Researcher: The target is bacterial thioredoxin, a small protein that reduces disulfide bonds.

Its sequence is MATINLDDRGVIVTCAACGQQNRLSYERLGDTVRCGQCKAPLAAPASPIEIGSAADFDRLITRSSLPVVVDYWAPWCGPCRMVAPEIQEVAARQAGRFLVVKVNTDALSDLGQRFGVKSIPTLAVFAGGREIARTAGARPARDIEAFVQSATQPLHR

The starting minibinder, 67 residues long, is MRIVVRDGNAVLIIEVEPSRRDPERLMVEIMTFVNGRLLPGGGSSLDLTREEARRVVREAYEKFLRR

What site does the binder cover?

Modeller: It lies across the target's W76 and C77, the helix carrying G78, P79 and M82, and the loops around S119 and A138. All structures and outcomes here are computed, not measured.

On the binder's third strand, M27 rests against W76, E29 and M31 meet P79, and E29 hydrogen-bonds to the G78 backbone. In the following loop, L38 meets M82, and P40 meets P140 and D143. Binder G41 and G43 form backbone hydrogen bonds with A138. Along the fourth strand, S45 bonds likewise with I120 and touches W76 and C77, while L46 leans on S119. Binder R21 forms a salt bridge with D106.

Researcher: What does M27D do in the first round?

Modeller: It ranks far worse. The methionine covers target W76, and with aspartate there is no reliable placement of the binder. This starting arrangement may depend on that nonpolar contact.

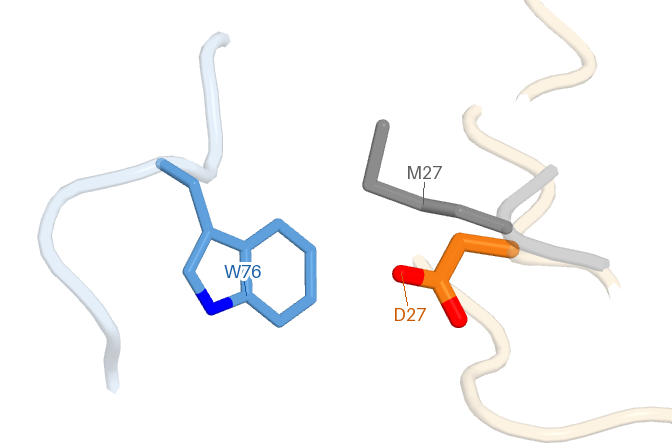
M27D beside target W76, with the variant laid onto the earlier pose, the old side chain gray, the new one orange and the target's residues blue. Only one of the repeated predictions is pictured each time, with dashes for its possible hydrogen bonds; a bond that most other predictions lack is treated as absent in the text.

Researcher: And L46I, on the fourth strand?

Modeller: Predicted binding is reduced. Isoleucine still meets target S119, but binder S45 loses its contact with W76. Branching close to the backbone may nudge the strand out of position.

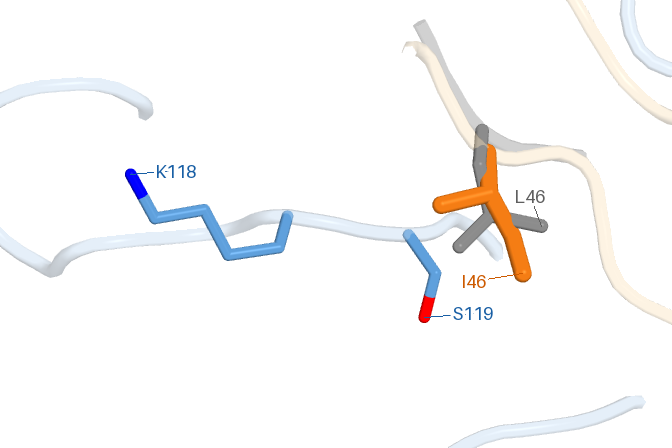
L46I with target K118 and S119.

Researcher: What about S44A, on the same strand?

Modeller: It ranks about the same, so serine stays. Either residue only grazes target P79 and the stretch from S119 to P121, suggesting the hydroxyl adds little here. Binder P40 leaves D143 at no evident cost.

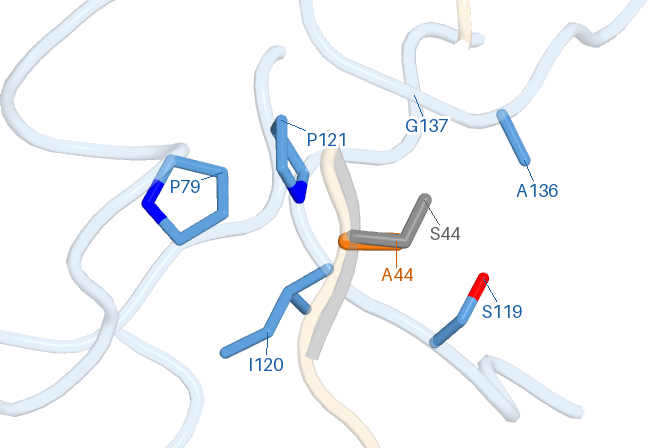
S44A among target P79, S119 to P121, A136 and G137.

Researcher: How does G43K fare?

Modeller: It is predicted to diminish binding sharply. The glycine's backbone bonds to target A138, whereas the lysine variant has no dependable pose. A long, positive side chain may fit poorly here, though size and charge cannot be separated.

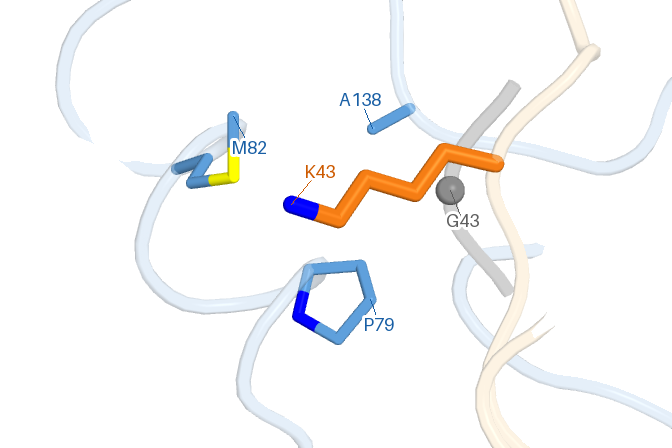
G43K with target P79, M82 and A138.

Researcher: What happens with M27D/G42A?

Modeller: The pair ranks far lower. Loop residue G42 only brushes target A138, while M27 supplies packing against W76. As with M27D alone, the binder's position becomes uncertain, so alanine offers no rescue.

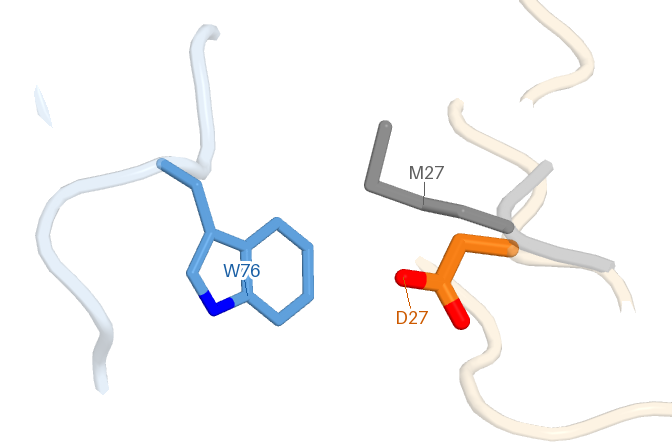
M27D near target W76, with the variant superimposed on the earlier pose.

Researcher: And G41F, in the loop?

Modeller: Predicted binding is greatly reduced. The backbone bond to target A138 disappears, phenylalanine finds no lasting partner, and binder P40 leaves D143. Glycine may permit a backbone shape that larger residues resist.

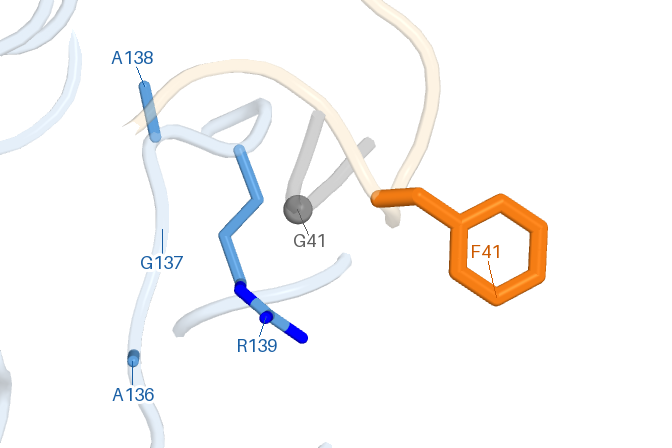
G41F beside target A136 to R139.

Researcher: What does R20F do?

Modeller: It ranks worse. Neither arginine nor phenylalanine holds a consistent target contact from this binder loop, so the contacts do not explain the drop.

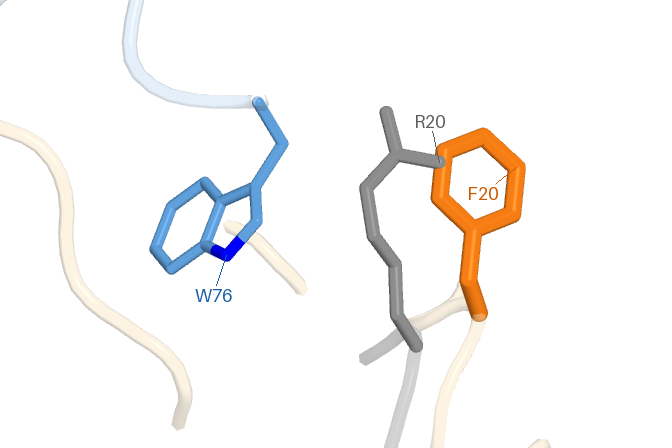
R20F with target W76.

Researcher: How about M31F, on the third strand?

Modeller: Predicted binding is essentially unchanged, and methionine stays. The ring keeps target P79 and reaches M82, while binder L38 gains A138. However, binder S45 loses W76, so gains and losses may cancel.

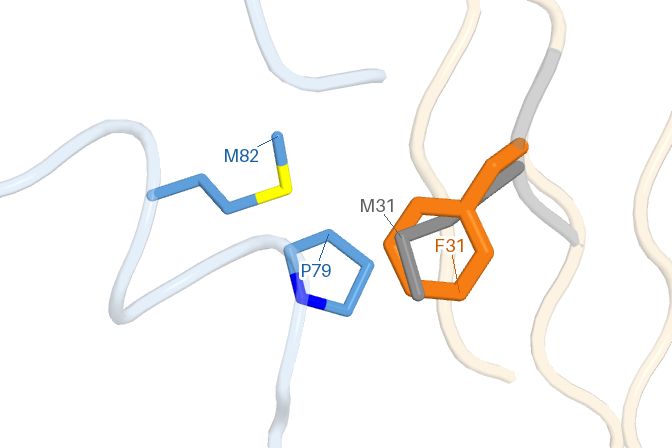
M31F with target P79 and M82.

Researcher: What comes of L38Q/G41R?

Modeller: It ranks much lower. Arginine trades the backbone bond to target A138 for a salt bridge with D143, and glutamine gives up M82. Binder M31 and L39 pick up M82, and L39 also meets E86, but P40 loses P140 and D143. The new contacts apparently cannot replace the loop's original fit, though neither mutation can be blamed alone.

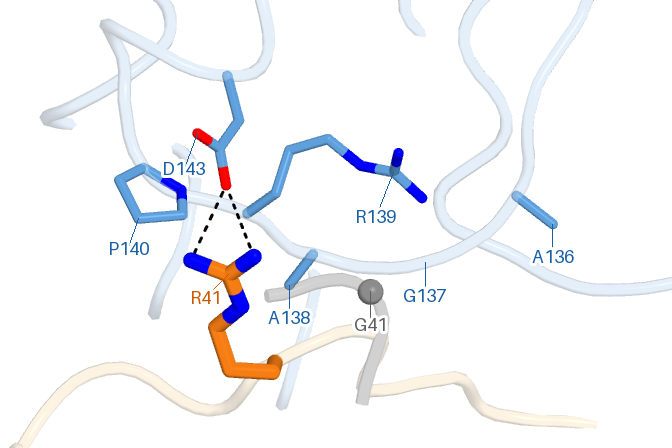
G41R with target A136 to P140 and D143.

Researcher: And M27D/S44V?

Modeller: It ranks roughly level with the start, which remains the working design. Position 27 loses target W76 and binder P40 loses D143, but valine settles against A136, which serine only skims. Since M27D alone ranks far worse, S44V compensates here, perhaps by providing another nonpolar anchor.

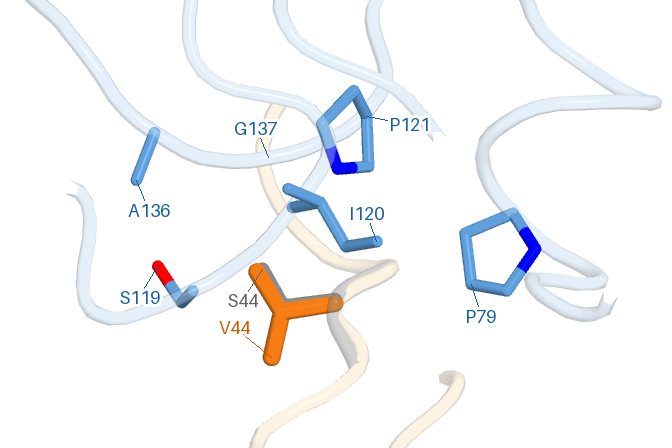
S44V among target P79, S119 to P121, A136 and G137.

Researcher: What about G42A/G43E, where the loop joins the fourth strand?

Modeller: This is predicted to boost binding, and it becomes the working design. Alanine sits against target P79 and takes over the A138 backbone bond from position 43, where glutamate now hydrogen-bonds to S119. Binder S44 gains W76 and a backbone bond to I120, while S45 releases W76 and C77. Binder R20 also gains a salt bridge with D106.

The strand seems to slide along the target by one residue, giving its side chains new surroundings. The credit belongs to the pair, as neither mutation appears alone.

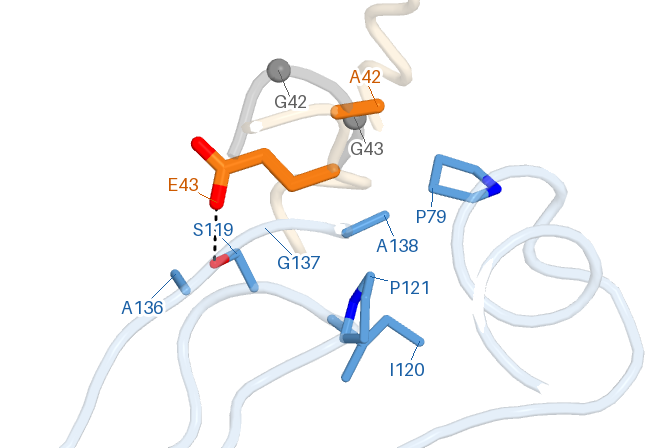
G42A/G43E with target P79, S119 to P121 and A136 to A138.

Researcher: On that working design, what does M31L/G41W do?

Modeller: It ranks far worse. Before, M31 meets target P79 and G41 bonds to A138; afterward, no trustworthy pose emerges. Tryptophan fits the pattern of trouble with large residues at 41, but leucine may contribute.

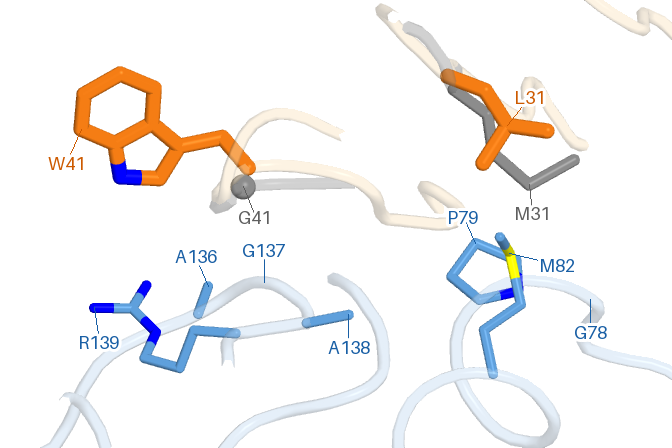
M31L/G41W with target G78, P79, M82 and A136 to R139.

Researcher: And S45I?

Modeller: Predicted binding is improved, and the mutation is kept. In the current arrangement, serine only brushes target K118 and S119, while isoleucine packs against S119. Its larger hydrocarbon side chain probably covers surface that serine leaves exposed.

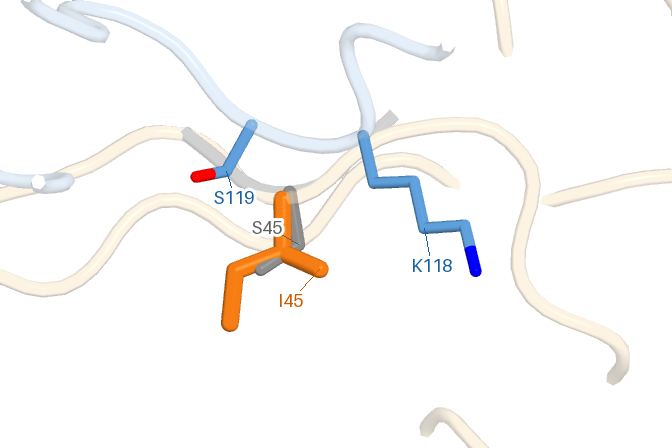
S45I beside target K118 and S119.

Researcher: How does A42L/L46Y compare?

Modeller: It ranks far lower. In the working design, A42 fits against target P79 and bonds to A138. Binder L46 now touches W76, K118, S119 and I120, with a backbone bond to K118. Enlarging both leaves the pose unresolved, and either could be crowding a close fit.

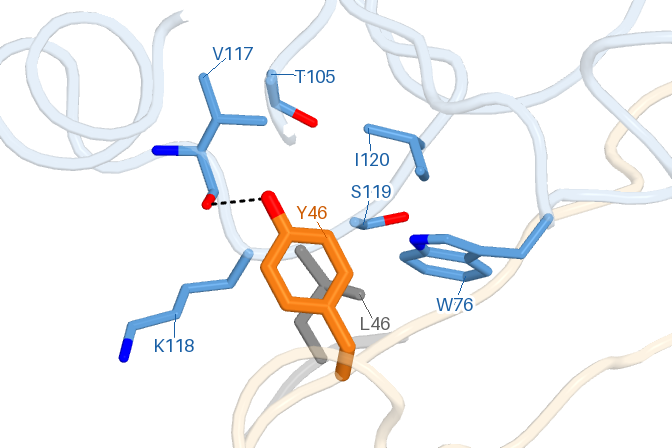
L46Y with target W76, T105 and V117 to I120.

Researcher: What does S44V do by itself at this stage?

Modeller: The ranking hardly moves, so serine stays. Valine keeps target W76 and the I120 backbone bond, and adds C77 and P79. The backbone bond, available to either residue, may matter more than the extra packing.

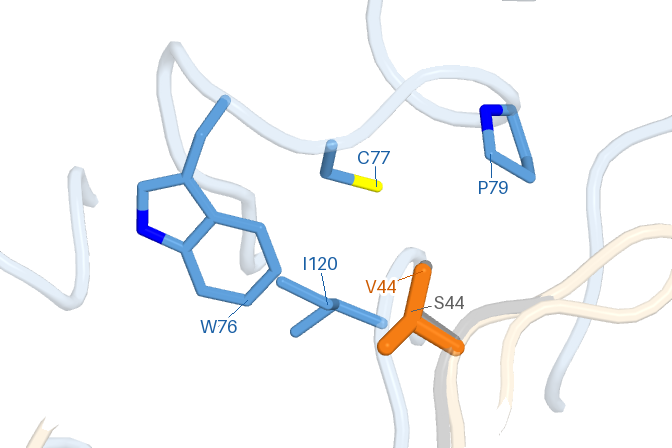
S44V with target W76, C77, P79 and I120.

Researcher: What about M31I/A42F?

Modeller: It is predicted to diminish binding greatly. Both original residues lie against target P79, and the variant cannot be placed with confidence. Phenylalanine may overfill alanine's space, though isoleucine's part is unknown.

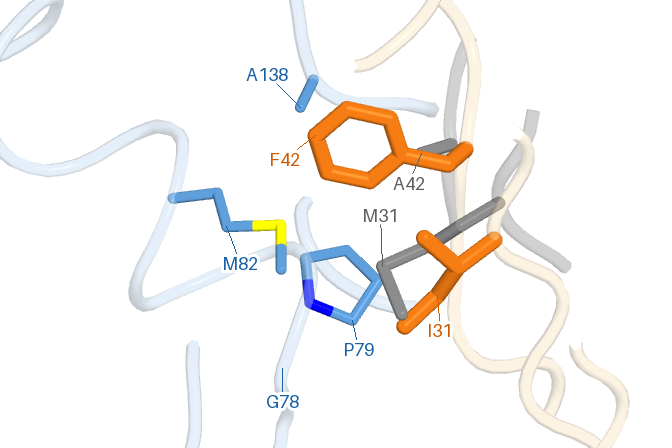
M31I/A42F with target G78, P79, M82 and A138.

Researcher: And A42I/L46D?

Modeller: That ranks much worse too, with no convincing pose. Isoleucine may crowd alanine's spot by target P79 and A138, while aspartate puts a charge where leucine covers W76 and I120. Either could account for the loss.

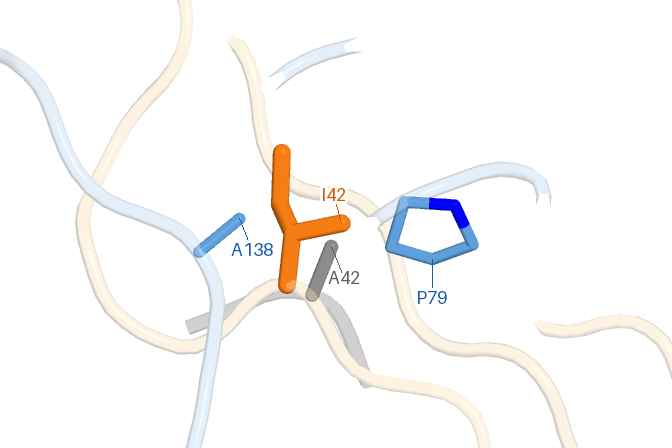
A42I with target P79 and A138.

Researcher: What does M27D do on the present working design?

Modeller: It ranks higher and is carried forward. Aspartate only skims target W76, where methionine packs, and binder R20 loses its salt bridge with D106, so the contacts do not explain the gain. They do suggest why methionine is now dispensable: binder S44 and L46 both cover W76, unlike in the first round.

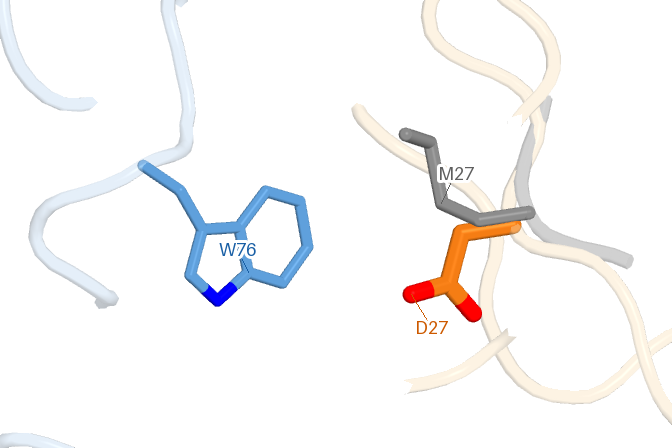
M27D beside target W76.

Researcher: Which design ranks best overall?

Modeller: The one carrying M27D/G42A/G43E/S45I. It ranks far better than the start, and its interface is predicted with confidence.

Its sequence is MRIVVRDGNAVLIIEVEPSRRDPERLDVEIMTFVNGRLLPGAESILDLTREEARRVVREAYEKFLRR

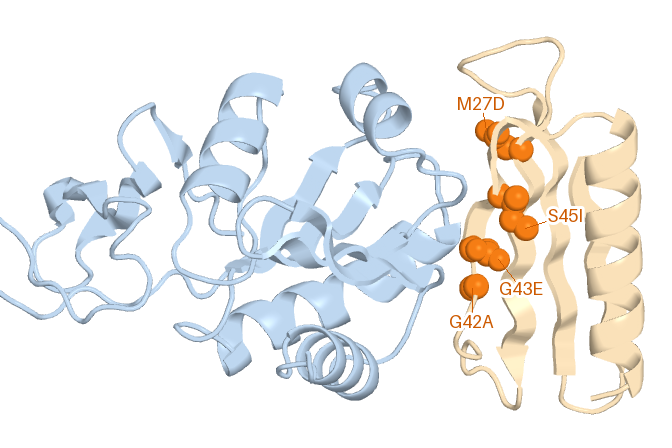
The whole final complex, with the target pale blue, the binder pale orange and side chains that differ from the start as orange spheres.

Researcher: So what does this target want from a binder?

Modeller: The predictions favor a loop and strand lying close enough for backbone hydrogen bonds: binder G41 and A42 to target A138, S44 to I120, and L46 to K118. Along that stretch they favor glycine at 41, alanine at 42 against P79 together with glutamate at 43 bonding to S119, isoleucine at 45 against S119, and leucine at 46 over W76 and I120. Serine and valine serve about equally at 44.

Around this core, the favored design uses nonpolar side chains: binder M31 on target P79, F33 and L38 on M82, and P40 on P140. Binder E29 bonds to the G78 backbone, and R20 lies against W76. Aspartate at 27 is favored only with the other retained mutations in place, so a mutation's value can reverse as its neighbors change.

The predictions argue against large residues at 41 and, in the starting arrangement, against lysine at 43, isoleucine at 46 and phenylalanine at 20. Bulky residues at 42 and tyrosine or aspartate at 46 also look risky, though they appear only in paired mutations. Added contacts alone do not reliably improve predicted binding, especially when the close backbone fit is lost.